# Side-chain replacements in a nanobody against a PadR family regulator

The target is a bacterial PadR family transcriptional regulator: MRQKLPMRFRILHFFTEVEEASVYEVLKGLKKEYGSEKFFKKDLMIEDLLSMKENGLIDSKRLELVNDELNVYYSINEDGKNLLKKYLPKAWKS

Starting nanobody, numbered sequentially along its chain: QVQLVESGGGMVQPGGSLRLSCAASGFTFSNYFMSWVRRAPGKGPEWVSTILDNSNSASYADSVKGRFTISRDNAKNTLYLQMNSLKPEDTALYYCARWAQRNSRRYFDHWGQGTQVTVSS

Backbone model:
Amino acid sequence: MRQKLPMRFRILHFFTEVEEASVYEVLKGLKKEYGSEKFFKKDLMIEDLLSMKENGLIDSKRLELVNDELNVYYSINEDGKNLLKKYLPKAWKS
Amino acid sequence: QVQLVESGGGMVQPGGSLRLSCAASGFTFSNYFMSWVRRAPGKGPEWVSTILDNSNSASYADSVKGRFTISRDNAKNTLYLQMNSLKPEDTALYYCARWAQRNSRRYFDHWGQGTQVTVSS
Repeated sequence: MRQKLPMRFRILHFFTEVEEASVYEVLKGLKKEYGSEKFFKKDLMIEDLLSMKENGLIDSKRLELVNDELNVYYSINEDGKNLLKKYLPKAWKS
Repeated sequence: QVQLVESGGGMVQPGGSLRLSCAASGFTFSNYFMSWVRRAPGKGPEWVSTILDNSNSASYADSVKGRFTISRDNAKNTLYLQMNSLKPEDTALYYCARWAQRNSRRYFDHWGQGTQVTVSS
């Protein structure tokens, strides 16, 4: 059984499982693992994704309009993948 | 010290074209999503278009889709709006707007003074 990752590290890892994702795909994909946690909220997740983009771990890929709000899709880049390779626990690599 | 300076507005006849520019300074332009917003006489602000920080994608209001094209040149710290097939309804003050980096509600934190576009016969 894999140990639970810190949520922001698992978010970055989630982007290795998809070609691209918005906040909605991340929330849906991680709900079983983190849905009961205090900080598992849309607005905070949007800020986390913007921070990961600012830190050069994910890139913005496309926009769409969802209920009159702009929604940004991101994908992981090589720096994000390299950070995961460096720090991901062994149980998560297999 | 954030500055956004719009230019390129003017008077045109219906069906004409204009290209707006927005010169950015005082921040790392290439880190920010950027938008055009317009305000017609007696009305509130209307979102026109947004472009990603790396130009990979843009989105448009339905009222301008197919007629307007947003673009940016990150090397020149400049945002553009190419406006074709202009209509009297496009008459407005056009603002260049920067997205807030800490924006859980997707709102703008800086605007320029705007550039006037007037479309009339």

Every structure and every effect on binding here is computed, not measured.

## 1. R106Q

Q: What happens when R106Q removes a positive charge from the binder's CDR3?

A: The variant ranks about the same, so the starting design remains the current lead. Binder R106 only grazes target L70, and glutamine makes no lasting contact, so there appears to be little to lose at this stage.

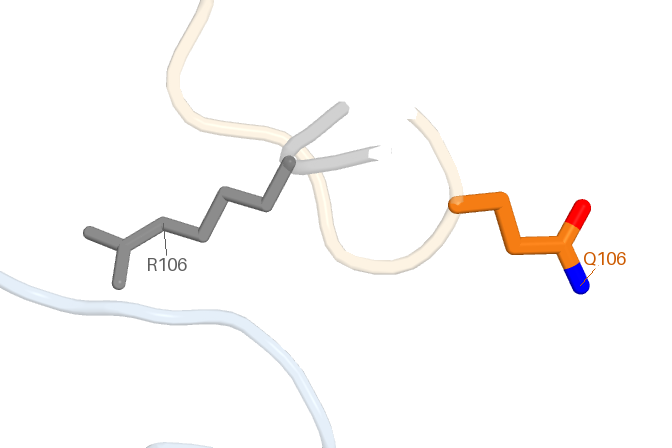
R106Q, with the old binder laid onto the new pose, the old side chain gray and the new one orange; target residues, blue in other close-ups, are too distant to appear. Dashes in these pictures mark polar contacts in a single prediction; the text goes by what most predictions agree on, which may be fewer bonds.

## 2. D53E and S104R

Q: How does the binder fare with D53E in CDR2 and S104R in CDR3?

A: It ranks far lower, and the pair is dropped. Binder D53 forms a salt bridge with target K53 and a hydrogen bond to target S60, while binder S104 brushes target I46. The variant cannot be placed reliably. Glutamate's extra length may spoil the polar contacts, but either replacement could be responsible.

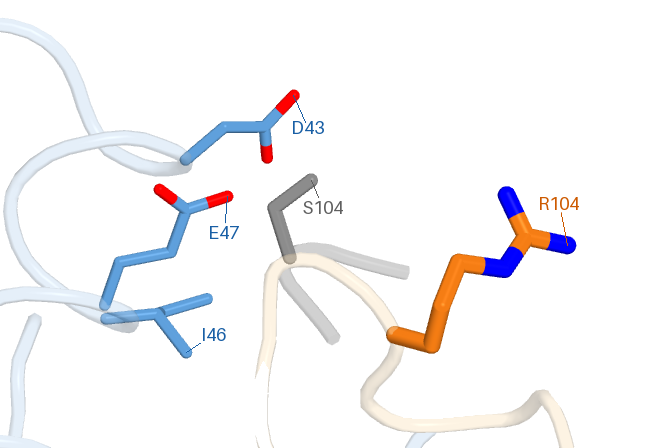
S104R beside target D43, I46 and E47, with the variant laid onto the earlier pose.

## 3. N56D

Q: N56D turns a CDR2 amide into an acid. What follows?

A: This is a far poorer predicted binder and is set aside. Binder N56 hydrogen-bonds to the backbone of target S60 and rests against target K61; with aspartate, no trustworthy pose emerges. The two side chains are similar in shape, so the negative charge is a plausible cause, perhaps because target D59 lies nearby.

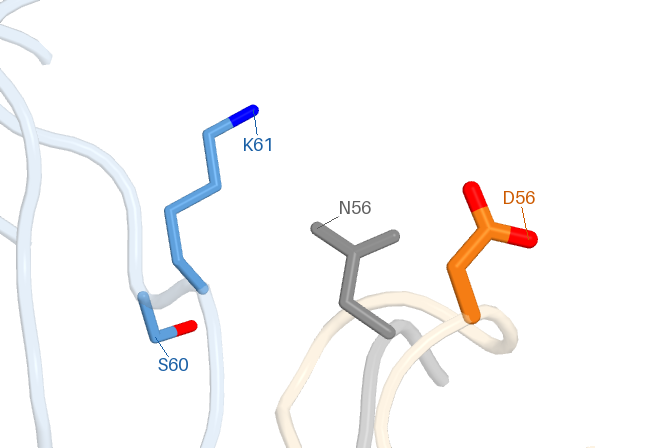
N56D with target S60 and K61.

## 4. W99Y and N103S

Q: What comes of two smaller side chains in CDR3, W99Y and N103S?

A: The modelled interface improves, and this variant becomes the current lead. Binder position 99 lies against target L70 with either ring, and binder position 103 just reaches target I46 before and after. These contacts do not explain the gain, and neither replacement can take the credit alone.

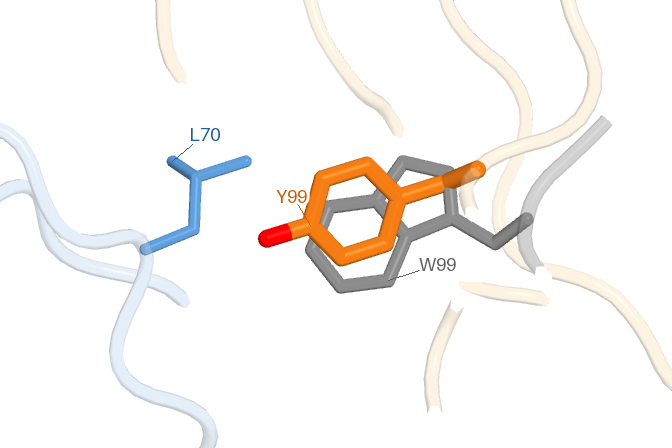
W99Y with target L70.

## 5. S104L

Q: What does S104L, a hydrophobic replacement in CDR3, do?

A: It is computed to be favorable and joins the current lead. Serine only skims target K42, D43, I46, E69 and L70. Leucine packs against target Y24, I46 and E69, and its backbone hydrogen-bonds to that of target L70. It probably buries nonpolar surface while settling the loop against the target's strand.

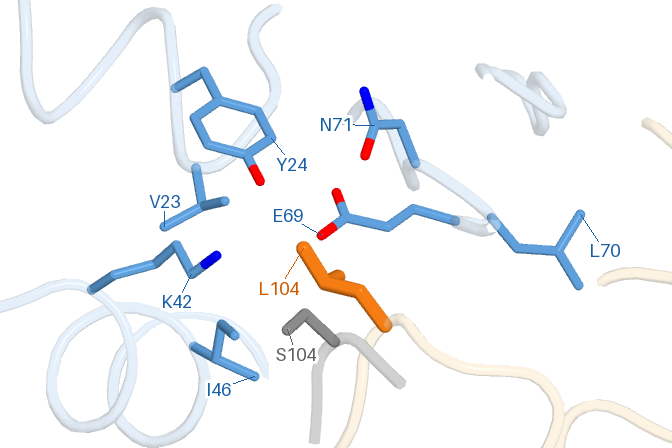
S104L among target residues including Y24, I46, E69 and L70.

## 6. Y99G

Q: Y99G removes a CDR3 side chain. How does that rank?

A: It ranks lower, so tyrosine stays. Glycine cannot maintain the ring's contact with target L70, and packing on target I46 passes from binder L104 to binder Q101. The ring may both cover the target leucine and support the loop's shape.

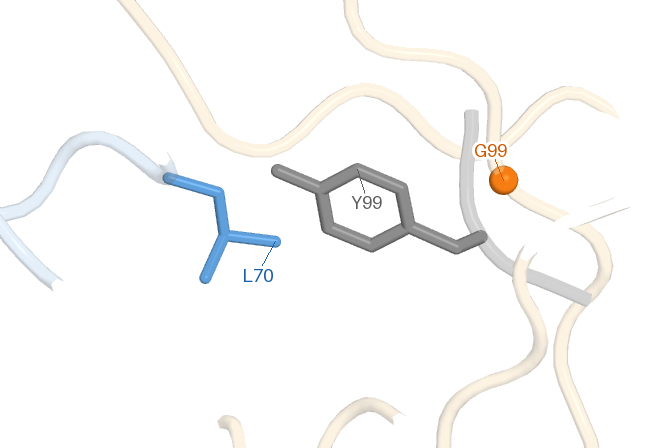
Y99G with target L70.

## 7. S57M and R105N

Q: Suppose S57M in CDR2 is paired with R105N in CDR3. What then?

A: The modelled interface deteriorates sharply, and neither is kept. In the current lead, binder S57 sits against target R62 and L63 and hydrogen-bonds to the latter's backbone, while binder R105 forms a salt bridge with target D68. The variant has no dependable pose. Crowding at the strand, loss of the charge pair, or both could account for this.

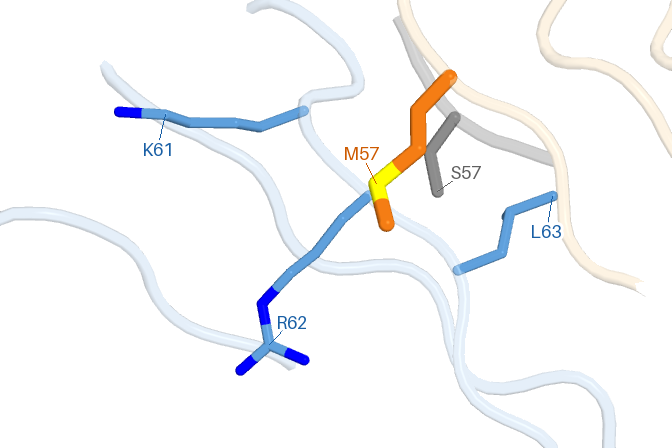
S57M with target K61, R62 and L63.

## 8. L52S and R102Y

Q: What is the effect of L52S in CDR2 together with R102Y in CDR3?

A: The pair is expected to hurt greatly and is discarded. Binder L52 lies along the target strand from S60 to L63, and binder R102 contacts target E47 and L50, forming a salt bridge with the glutamate. The variant's placement is uncertain. Serine offers less nonpolar surface and tyrosine lacks the charge, so two separate contact patches may suffer.

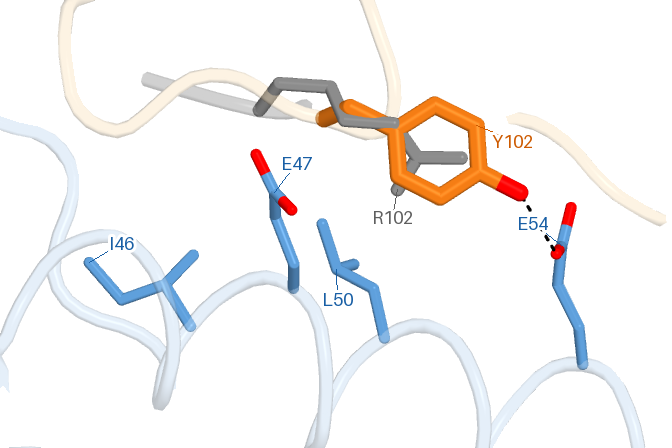
R102Y with target I46, E47, L50 and E54.

## 9. A58L

Q: A58L enlarges a nonpolar side chain in CDR2. What is the result?

A: It is computed to be unfavorable, and alanine remains. Alanine lightly touches target L63, whereas leucine finds no stable partner. Binder N31 gains contact with target E54, but binder F33 loses target K53, and the binder's framework residue W47 loses target L65 and L70. The added bulk seems to shift the fit.

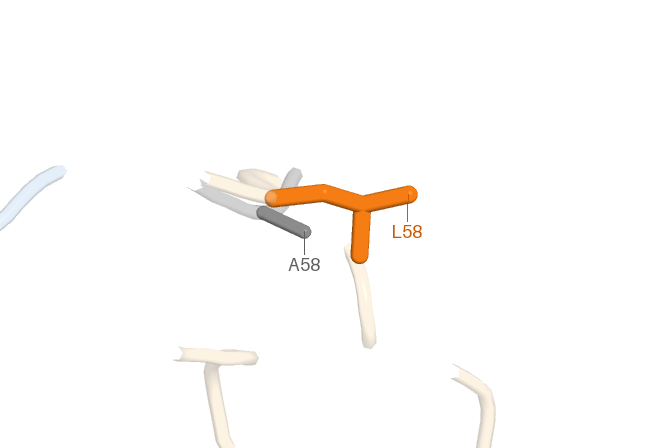
A58L, with the old binder laid onto the new pose and no target residue near enough to draw.

## 10. F33I

Q: How does F33I, trading a CDR1 ring for a branched chain, compare?

A: It makes a poorer predicted binder and is not retained. Phenylalanine contacts target K53, S60 and V72; isoleucine meets target L70 instead. Binder W47 and T50 lose that leucine, and binder N54 trades a hydrogen bond to target S60 for packing. New hydrogen bonds from binder R106 to the backbone of target N67 and D68 apparently do not compensate. Shape seems to matter here as well as hydrophobicity.

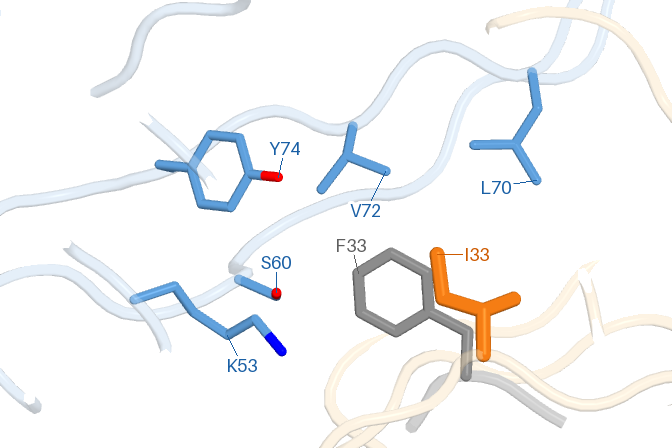
F33I with target K53, S60, L70, V72 and Y74.

## 11. L104R

Q: What if L104R puts a positive charge into CDR3?

A: The variant ranks lower, and the current lead keeps leucine. Arginine contacts target D43 and forms a salt bridge with it, but gives up the packing on target Y24, I46 and E69 and the backbone bond to target L70. One charge pair, competing with water, is probably worth less than those contacts together.

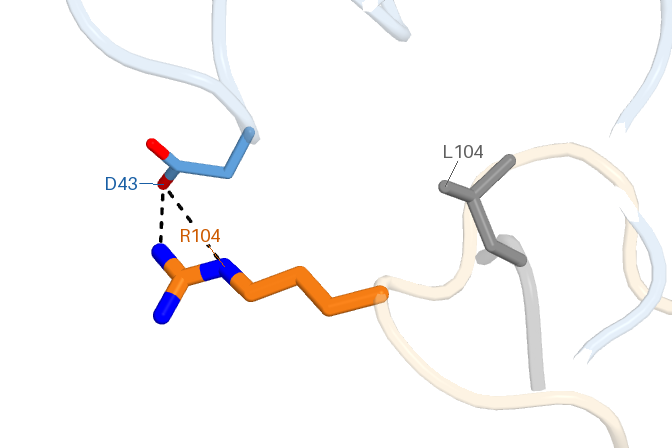
L104R with target D43, the old binder laid onto the new pose.

## 12. S55G and Y107T

Q: Where do S55G in CDR2 and Y107T in CDR3 leave the design?

A: It ranks higher and becomes the current lead. Neither position holds a steady contact with the target before or after. Binder N56 even loses its hydrogen bond to target S60 and its packing on target K61, and binder S57 stops packing on target L63. The contacts do not explain the gain, though altered loop conformation might.

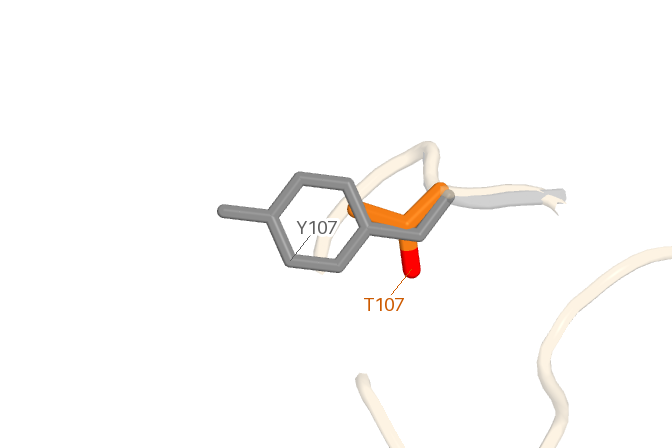
Y107T, with no target residue close enough to show.

## 13. F33N and S57T

Q: What do F33N in CDR1 and S57T in CDR2 do together?

A: They are computed to be strongly unfavorable and are left behind. The ring's contacts with target K53, S60 and V72 dwindle to a faint touch on the valine. The hydrogen bond from binder position 57 moves from the backbone of target L63 to that of target K61. Binder W47 also loses target L70, and binder N54 a hydrogen bond to target S60. Either replacement may disturb alignment along the strand.

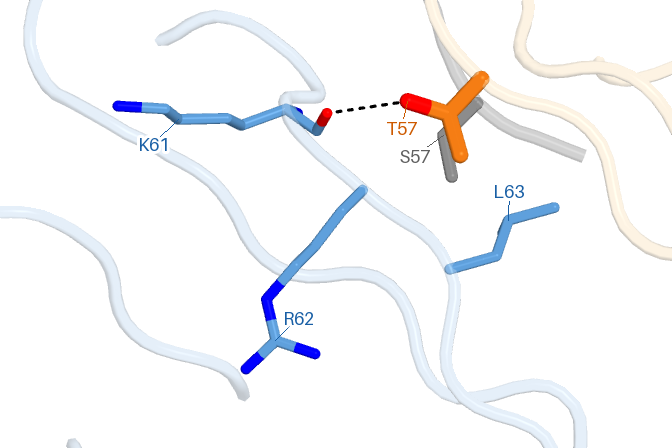
S57T with target K61, R62 and L63.

## 14. Y99W and A100D

Q: In CDR3, Y99W brings back tryptophan while A100D adds an acid. What changes?

A: The ranking holds roughly level, and the current lead stands. Tryptophan keeps the contact with target L70 and adds target V72, while binder position 100 has no steady partner either way. Both rings seem acceptable at binder position 99, although neither comparison between them is free of a second replacement.

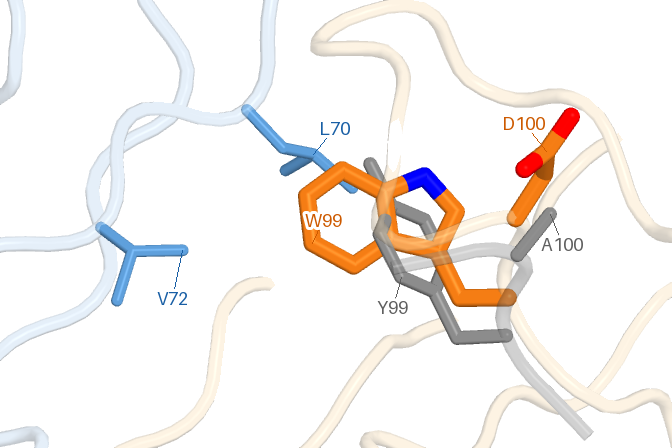
Y99W and A100D with target L70 and V72.

## 15. N56R

Q: How does a positive charge in CDR2, through N56R, affect the design?

A: Predicted binding is essentially unchanged, and the replacement is not adopted. Asparagine now only brushes target S60 and K61, and arginine rests against that lysine. Tolerance of this much larger side chain supports the idea that negative charge is the difficulty with N56D.

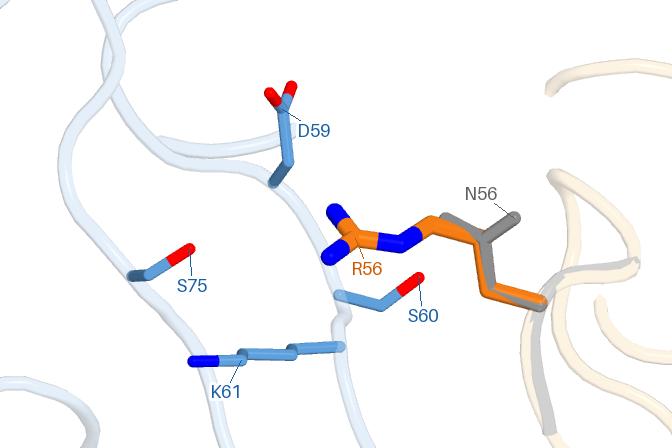
N56R with target D59, S60, K61 and S75.

## 16. S57R

Q: And what of arginine one place further along CDR2, S57R?

A: This variant ranks far lower, so serine stays. Arginine still contacts target R62 but lacks the hydrogen bond to the backbone of target L63. Binder F33 also loses target K53 and S60, and binder W47 loses target L70. This single replacement suggests a need for a small side chain, consistent with the variants carrying S57M and S57T.

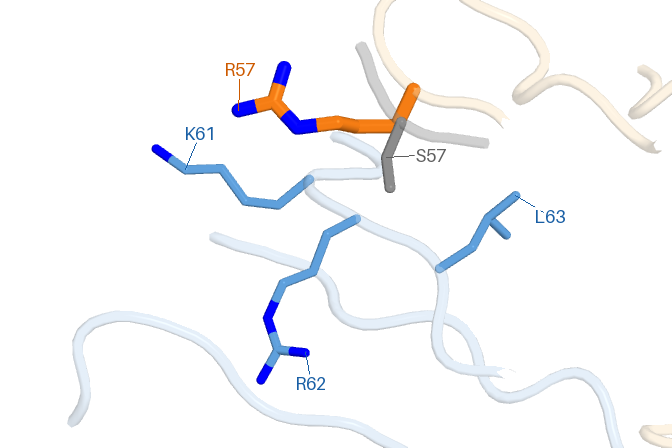
S57R with target K61, R62 and L63.

## 17. F33I and Q101E

Q: How does F33I in CDR1 fare alongside Q101E in CDR3?

A: The modelled interface deteriorates greatly, and the pair is rejected. Glutamate keeps glutamine's contact with target L50 and adds a salt bridge to target K53, while isoleucine again leaves the ring's partners for target L70. Binder L52 gains target V72, and binder R102 pairs with target E54. However, binder W47 and T50 lose target L70 and L63 respectively, and binder N54 loses a hydrogen bond to target S60. The new charge pairs apparently cannot offset the disturbed fit.

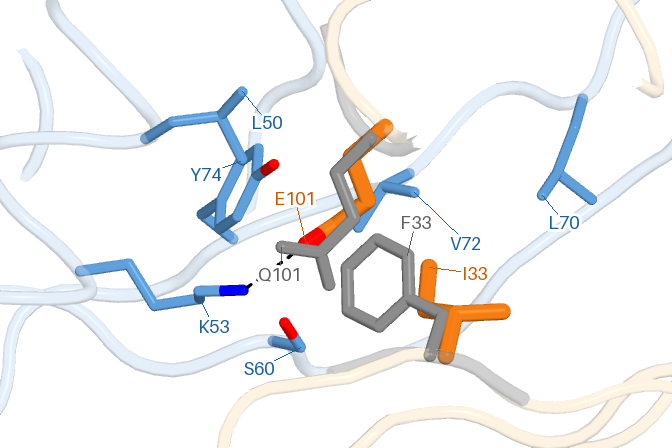
Q101E and F33I with target L50, K53, S60, L70, V72 and Y74.

## What the target wants from a binder

Variant 12 ranks highest overall. It carries S55G, W99Y, N103S, S104L and Y107T, has a confidently modelled interface, and is a far better predicted binder than the start.

Its sequence is: QVQLVESGGGMVQPGGSLRLSCAASGFTFSNYFMSWVRRAPGKGPEWVSTILDNGNSASYADSVKGRFTISRDNAKNTLYLQMNSLKPEDTALYYCARYAQRSLRRTFDHWGQGTQVTVSS

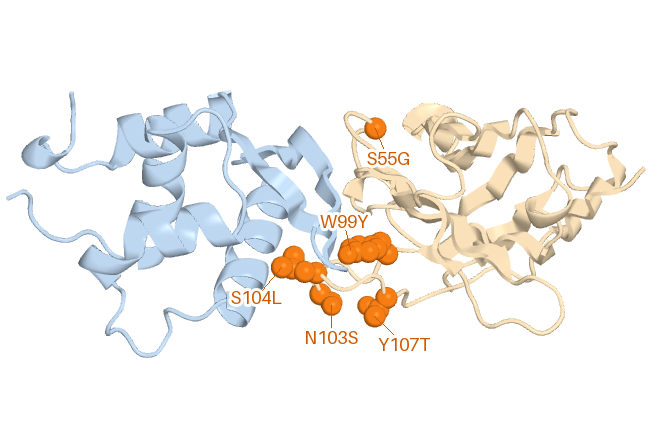
The final complex, with the target pale blue, the binder pale orange and side chains that differ from the start as orange spheres.

The predictions favor a CDR2 fitted closely to the target strand from S60 to L63. The binder supplies nonpolar L52 for packing, N54 for hydrogen bonds, small S57 to reach the backbone, and acidic D53 to pair with target K53. In CDR1, they favor the ring of binder F33 against target K53, S60 and V72.

In CDR3, the preference is for an aromatic residue at binder position 99 over target L70, and leucine at binder position 104 against target Y24, I46 and E69. In the final model, binder W47 also covers target L65 and L70, while binder R102 and R106 pair with target E47 and D68 respectively.

Within the binder, the predictions disfavor aspartate at 56, extra bulk at 57 or 58, loss of the ring at 33 or 99, and arginine at 104. They favor preserving close packing and backbone hydrogen bonds over trading them for new salt bridges.